# Editing a nanobody against an unannotated freshwater protein

The target was an unannotated protein from a freshwater metagenome.

Target sequence, possibly a single domain: MLFVAGVVSGEKLKSTWQGEGSKFDWSDAVSKAIEIISATGNIFEIANCELAPWHPGRCAEFKVDGKVVAHAGEIHPRVLAELNLPERSCAFAVILSELPVSKVIKPSKILSMPAVVQDVALVVESHVSAAELEHSLKIGAGDLLESINLFDRYDQIGAGKISLAFTLTFRASDRTLTSDEVAKYRDQAIEQAKKDVGAVPRV

Starting nanobody, numbered sequentially along the chain: QVQLVESGGGLVQPRGSLRLSCAASGFITVNLEMSWYRQAPGKEREMVSTIDGNYGETNYSDSVKGRFTISRDNAKNTVYLHMNSLKPEDTAVYYCNADFFGFNPWGQGTQVTVSS

The two are predicted to dock like this:
Amino acid sequence: MLFVAGVVSGEKLKSTWQGEGSKFDWSDAVSKAIEIISATGNIFEIANCELAPWHPGRCAEFKVDGKVVAHAGEIHPRVLAELNLPERSCAFAVILSELPVSKVIKPSKILSMPAVVQDVALVVESHVSAAELEHSLKIGAGDLLESINLFDRYDQIGAGKISLAFTLTFRASDRTLTSDEVAKYRDQAIEQAKKDVGAVPRV
Amino acid sequence: QVQLVESGGGLVQPRGSLRLSCAASGFITVNLEMSWYRQAPGKEREMVSTIDGNYGETNYSDSVKGRFTISRDNAKNTVYLHMNSLKPEDTAVYYCNADFFGFNPWGQGTQVTVSS
Repeated sequence: MLFVAGVVSGEKLKSTWQGEGSKFDWSDAVSKAIEIISATGNIFEIANCELAPWHPGRCAEFKVDGKVVAHAGEIHPRVLAELNLPERSCAFAVILSELPVSKVIKPSKILSMPAVVQDVALVVESHVSAAELEHSLKIGAGDLLESINLFDRYDQIGAGKISLAFTLTFRASDRTLTSDEVAKYRDQAIEQAKKDVGAVPRV
Repeated sequence: QVQLVESGGGLVQPRGSLRLSCAASGFITVNLEMSWYRQAPGKEREMVSTIDGNYGETNYSDSVKGRFTISRDNAKNTVYLHMNSLKPEDTAVYYCNADFFGFNPWGQGTQVTVSS
């Protein structure tokens, strides 16, 4: 029997001088189970349940086609004490072997196509967030952008400006990308960032 | 993919009627508390009506009692809000919501406008 399971506990958002934080509760565990089941494309039923080792008021049971496929909830306090887990620890358990699988088995590729990596460094006004700049870079880079990661931030360049540097990773599922293609996509990303937030290449 | 899609909104005369629909996909609503909320411009989102999963018990805000009726069609996996005797104060974006025991996905909403 094949499972995916996890345990969450403690603070989800820390309390700060600006406001109260929040803690993980069993709704976070329920959300994770929903995410996993939904990724399989299955339509689920969910209901409250009473079952060991779960807290009797905070347990959800998931069914697909009448079969139990998951539980999520708060772990019973007695079980937490026996296992030396934090108070109010929550968990989910998804029974992968009970989830219907696609009848069409797509062969997985033994090897992925090579990625092409490009670094860009851009100067923006200091009020421009990394998220805003990243969004513009994603739009300009197009569908072959696999990932974008900020790796450097430098806010001591003066005149109300900051420098942000990103690694852009490009990959196609079915071919090797050429240097010339990737350079074009990178340049499109830079042009989009210039249009959206006034970004200027650095060095 | 869990999804809620509201429809049936529009422009209506005072004392008119509308039926809103909330179509659910990715899950079966039958065991869940389903709710309608609304948000008028510049105001906080407020509860309008709920229907529970087991016995179909319904609740209504005081502002809509006797005028609005929530119902569920399990065969269509759809929740309805039947709105009668509409007033200008009912003008808002109406949202459907499902309660997954504290996890509460929302639909995109449907606009209801009651002319004044």

All structures and effects on binding described here were computational predictions, not measurements.

1. The first design carried I28T/T29I, and there was reason to expect much weaker binding than with the starting nanobody. In the binder's CDR1 loop, Ile28 had rested against target Ile43 and Glu45 and shared a backbone hydrogen bond with target Phe44, while binder Thr29 had no steady partner. The variant could not be placed reliably on the target. The smaller, more polar threonine may have covered Ile43 poorly, though neither edit was tested alone. The starting nanobody remained the current lead.

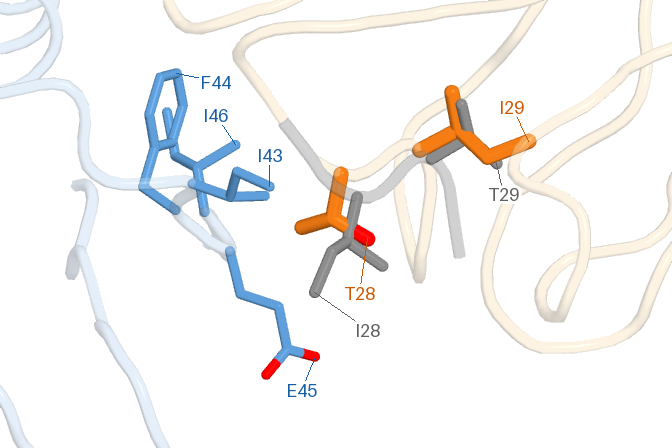
I28T/T29I laid onto the earlier pose, with old side chains gray, new ones orange and target Ile43, Phe44, Glu45 and Ile46 blue. Here and below, any dashes link polar atoms that lie close in one sampled model; the text goes by what most predictions agree on, which may be fewer bonds.

2. As far as binding went, F27W/F103R was predicted to be highly detrimental. Binder Phe27 in CDR1 had touched target Phe44, and binder Phe103 in CDR3 had lain against Ser31 and Ile34 on a target helix. No convincing complex emerged. Tryptophan may have been too bulky, or charged arginine ill suited to nonpolar Ile34. Both edits were dropped.

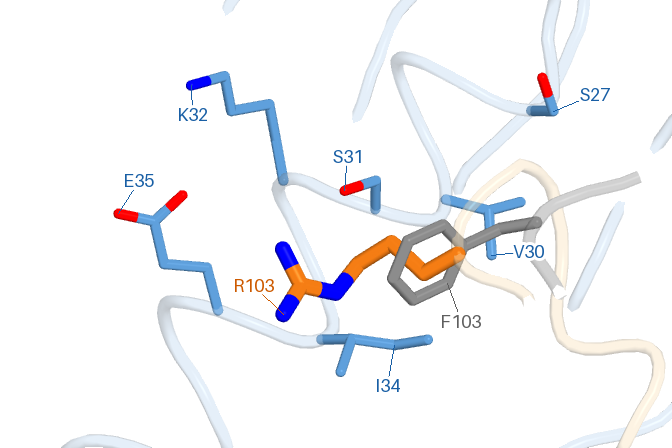
F103R laid onto the earlier pose near target Val30, Ser31 and Ile34.

3. The I28R/F101Y variant gave a predicted affinity gain. Binder Arg28 kept isoleucine's contacts with target Ile43, Phe44 and Glu45, plausibly because its long stem can pack while its charge suits a nearby glutamate. In CDR3, Tyr101 covered the same target patch as phenylalanine (Trp26, Ile46, Ala47, Asn48 and Ala60) and added a hydrogen bond to the Asn48 backbone. The pose shifted, and binder Val30 met target Glu45. Either edit could have supplied the gain, and both were carried forward as the current lead.

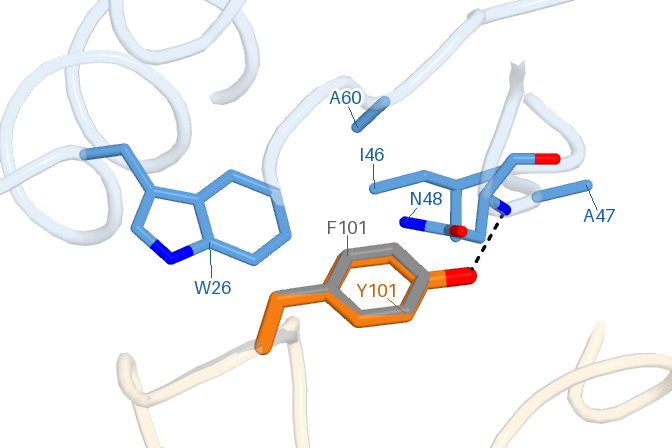
F101Y among target Trp26, Ile46, Ala47, Asn48 and Ala60, with the old binder laid onto the new pose.

4. With F27M/F103V on the binder, predicted binding fell far below that of the current lead. The edits removed the rings that had met target Phe44 and the helix at Ser31 and Ile34, and no dependable pose remained. Methionine and valine are both nonpolar, which suggested that size or aromatic shape mattered at one or both positions.

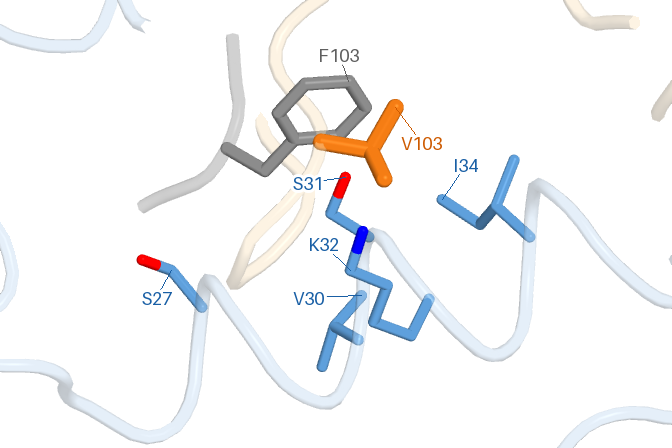
F103V laid onto the earlier pose beside target Val30, Ser31 and Ile34.

5. The V30N/L32M/F100D variant's engagement with the target was expected to fade sharply. Binder Val30 had touched target Glu45, binder Leu32 target Ile46, and binder Phe100 the target's nonpolar cluster of Ile34, Phe44 and Ile46. The new contacts could not be assigned. Burying a charged aspartate in that cluster seemed the likeliest cost, although the CDR1 edits may have contributed.

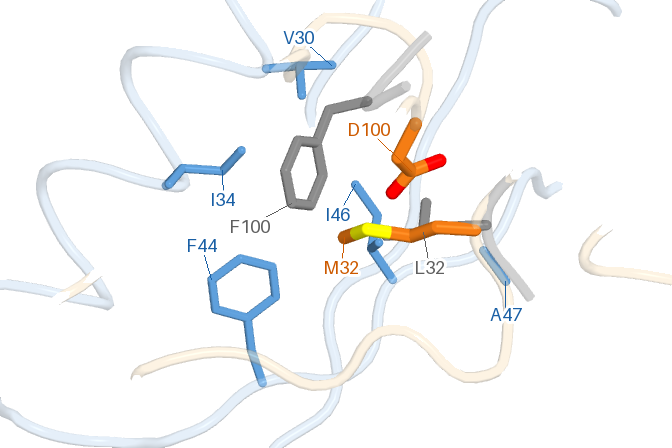
L32M/F100D laid onto the earlier pose near target Ile34, Phe44 and Ile46.

6. There was reason to expect that N31S/Y101N made binding much weaker. In a shifted pose, binder residue 31 traded packing against target Ala47 for a hydrogen bond to the target's Ile46 backbone. Binder Asn101 retained only Trp26 from the broad target patch that tyrosine had covered, and the bond to Asn48 disappeared. The new hydrogen bond apparently could not offset that loss, and the current lead stood.

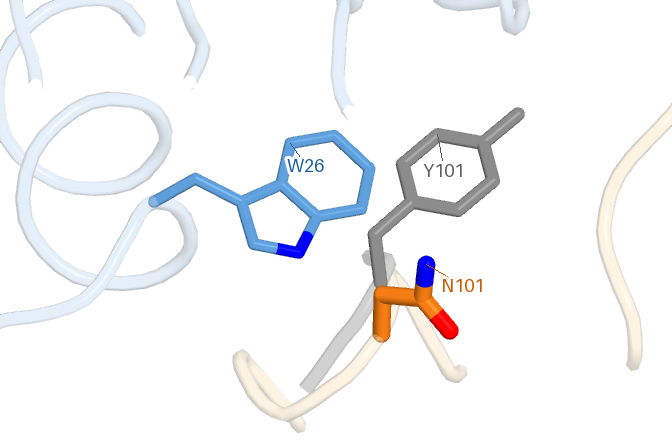
Y101N beside target Trp26, with the old binder laid onto the new pose.

7. For binding to the target, N31D/Y101N/F103V was computed to be strongly detrimental. As the pose shifted, binder Asp31 was left without a steady partner, and binder Val30 parted from target Glu45. Binder Asn101 touched target Trp26 and hydrogen-bonded to Asn48, but again lacked tyrosine's broad packing. Binder Val103 met target Ser27, Val30 and Ser31, giving up Ile34. Reduced nonpolar contact was a plausible common thread with design 6.

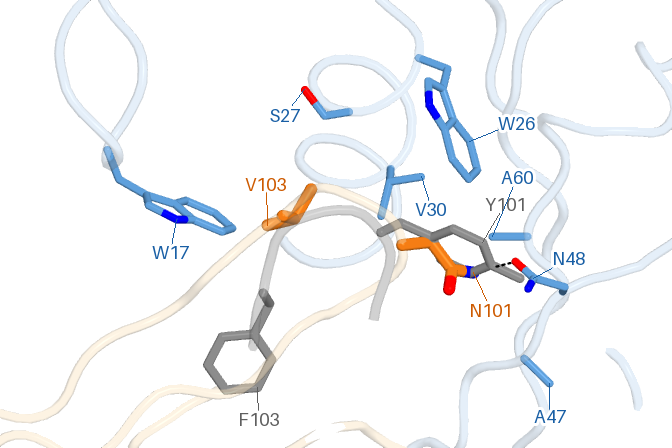
Y101N/F103V near target Trp26, Ser27, Val30 and Asn48.

8. The N31T/E33D/Y101P variant yielded a predicted gain in affinity. Binder Thr31 kept the contact with target Ala47 and added a hydrogen bond to the Ile46 backbone, while binder residue 33 had no steady contact before or after. Binder Pro101 touched only target Trp26 and Ser27, but the pose shifted. Binder Phe100 left target Ile34 and Phe44 to occupy tyrosine's former patch, and binder Phe103 left target Ser31 to lie against Ile34 and Phe44. Proline's constrained backbone may have favored this arrangement, which kept a ring on the patch, but its role was not isolated. All three edits joined Arg28 in the current lead.

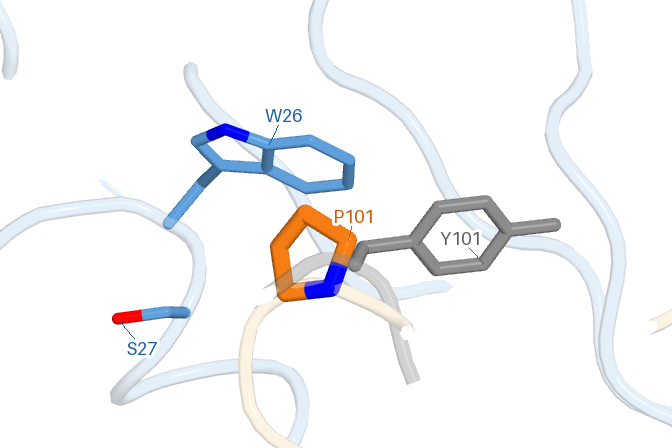
Y101P beside target Trp26 and Ser27, with the old binder laid onto the new pose.

9. Placing R28K/G102H on the binder sent predicted binding far below the current lead's, with no trustworthy pose. Lysine preserved the charge of binder Arg28, which had lain against target Ile43 and Glu45. Binder Gly102 had only grazed the target helix at Ser27, Val30, Ser31 and Ile34. Histidine may have crowded that helix or disturbed a turn that relied on glycine's flexibility.

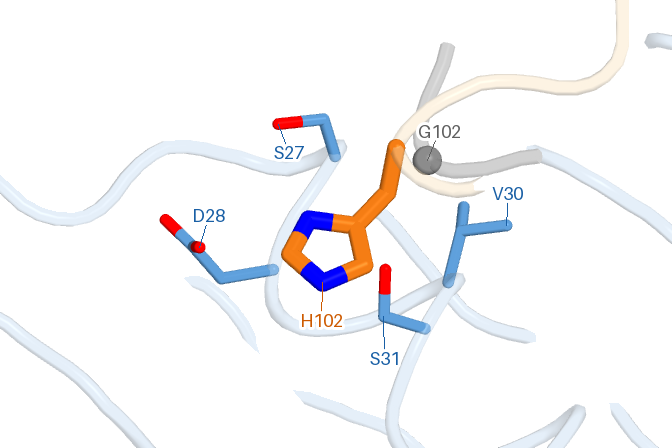
G102H laid onto the earlier pose near target Ser27, Asp28, Val30 and Ser31.

10. The F27I/F100A/F103L variant's modelled engagement with the target weakened greatly. The nanobody adopted a different pose, in which its Ile27 reached target Ile46 as well as Phe44. However, binder Ala100 merely brushed target Ile46, and binder Leu103 kept target Ile34 but lost Phe44. A methyl group cannot cover the surface that a ring does, so position 100 probably accounted for part of the decline.

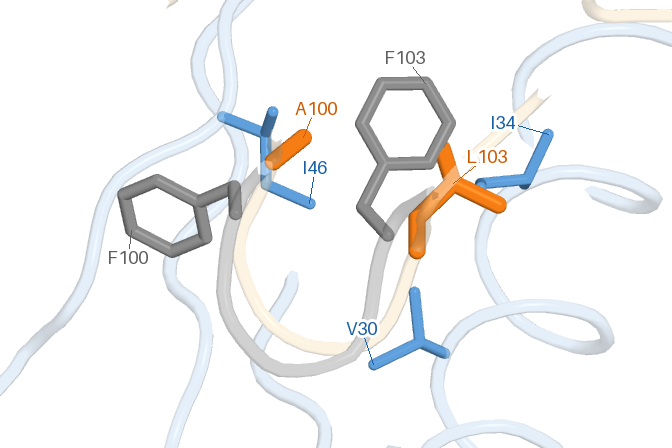
F100A/F103L near target Val30, Ile34 and Ile46, with the old binder laid onto the new pose.

11. With F27E/T31F/G102N, there was reason to expect far weaker binding, and no reliable complex was found. Glutamate put a charge where binder Phe27 had met target Phe44. Phenylalanine added bulk where binder Thr31 had approached the target's Ile46 backbone, and asparagine added a side chain beside the target helix. Any of these could have spoiled the fit.

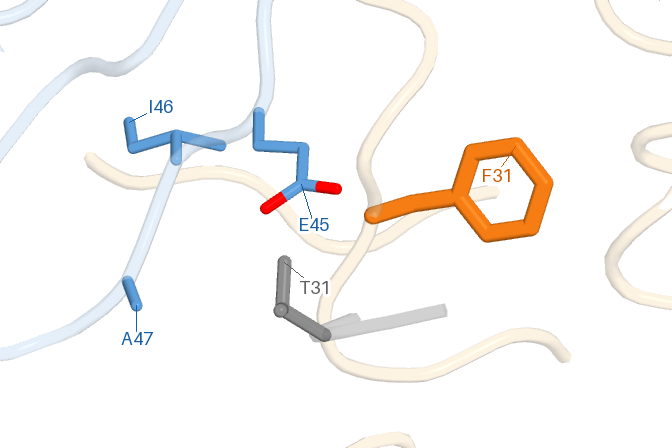
T31F laid onto the earlier pose beside target Glu45, Ile46 and Ala47.

12. In terms of binding, F27I/F100I/G102L was predicted to be severely detrimental. The binder lost the rings that had faced target Phe44 and the Trp26 patch, and its placement became uncertain. All the replacements were hydrophobic, so that property alone seemed insufficient. Branched isoleucines may have fitted poorly, or binder Leu102 may have lacked room against the helix.

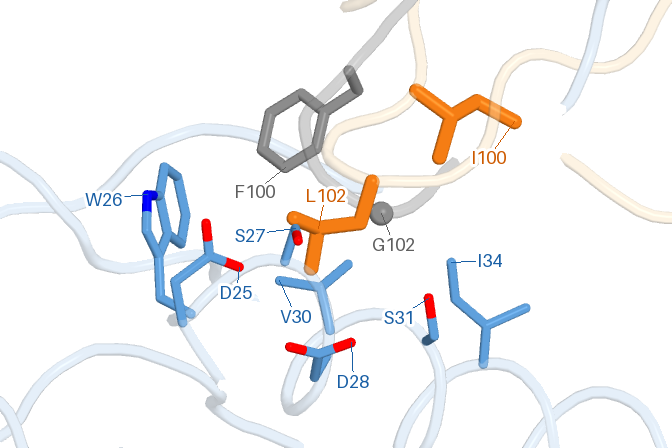
F100I/G102L laid onto the earlier pose near target Trp26, Ser27, Val30 and Ser31.

13. The G26I/F27Y/N104V variant showed a large predicted affinity loss and no credible pose. Binder Gly26 had shared a backbone hydrogen bond with target Phe44, against which binder Phe27 also lay, whereas binder Asn104 had no steady contact. Isoleucine may have distorted that backbone pairing, or tyrosine's hydroxyl may have lacked a partner.

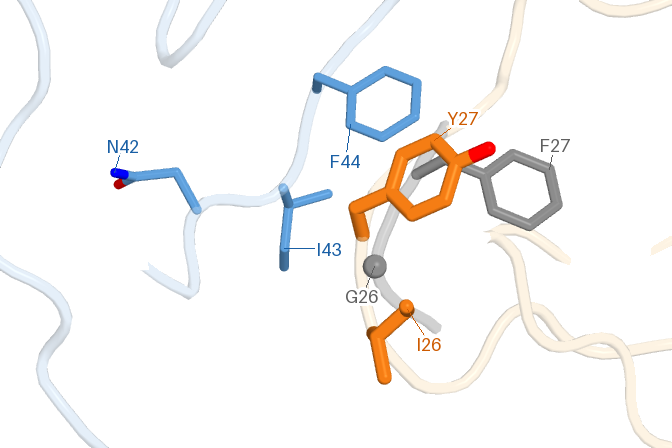
G26I/F27Y laid onto the earlier pose beside target Asn42, Ile43 and Phe44.

14. With G26A/R28F/P101Y on the binder, computed binding dropped steeply relative to the current lead, and the new contacts were unresolved. Both CDR1 edits altered residues whose backbones had bonded to target Phe44. Tyrosine replaced the proline beside target Trp26 and Ser27. Although accommodated in design 3, it may here have undone the rearranged CDR3, or the CDR1 edits alone may have been responsible.

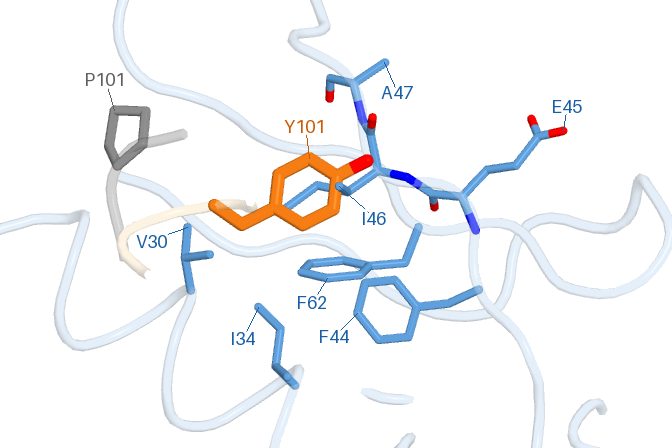
P101Y laid onto the earlier pose, with target Val30, Ile34, Phe44 and Ile46.

15. The R28M/T31P/N104D variant's engagement was predicted to fade drastically, leaving no well-defined pose. Methionine removed the positive charge near target Glu45. Proline, which has neither a hydroxyl nor a backbone NH, could not donate the hydrogen bond that binder Thr31 had made to target Ile46. Either change might have mattered, while the contacts offered no explanation for any effect of N104D. These edits were discarded.

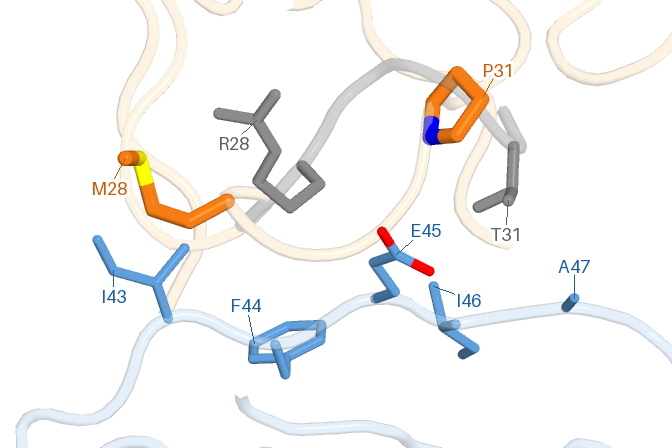
R28M/T31P laid onto the earlier pose along target Ile43, Glu45, Ile46 and Ala47.

Design 8 was the best overall, differing from the start by I28R/N31T/E33D/F101P. It was predicted to bind far better than the starting nanobody, although its interface was modelled with only moderate confidence.

Final sequence: QVQLVESGGGLVQPRGSLRLSCAASGFRTVTLDMSWYRQAPGKEREMVSTIDGNYGETNYSDSVKGRFTISRDNAKNTVYLHMNSLKPEDTAVYYCNADFPGFNPWGQGTQVTVSS

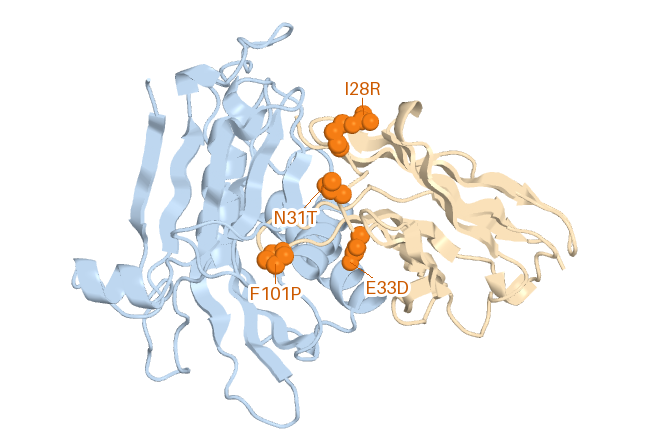
The final complex, with the target pale blue, the binder pale orange and side chains that differ from the start as orange spheres.

The predictions favored a CDR1 that followed the target from Ile43 to Ala47. Binder Gly26 and Arg28 paired with the backbone of target Phe44, while binder Phe27 and framework Val2 packed against that residue. The long, positive side chain at binder position 28 appeared to suit target Ile43 and Glu45, and the binder's small, hydrogen-bonding Thr31 and nonpolar Leu32 engaged target Ile46.

In CDR3, the predictions favored an aromatic ring on the target patch around Trp26, Ile46 and Ala60, best supplied by binder Phe100 followed by Pro101 and Gly102, with binder Phe103 covering target Ile34 and Phe44. They disfavored designs that replaced the binder's phenylalanines at 27, 100 or 103, enlarged its glycines at 26 or 102, or left a short polar residue in place of the ring on that patch. Because every design combined edits, these preferences were firmer for the combinations than for any single position.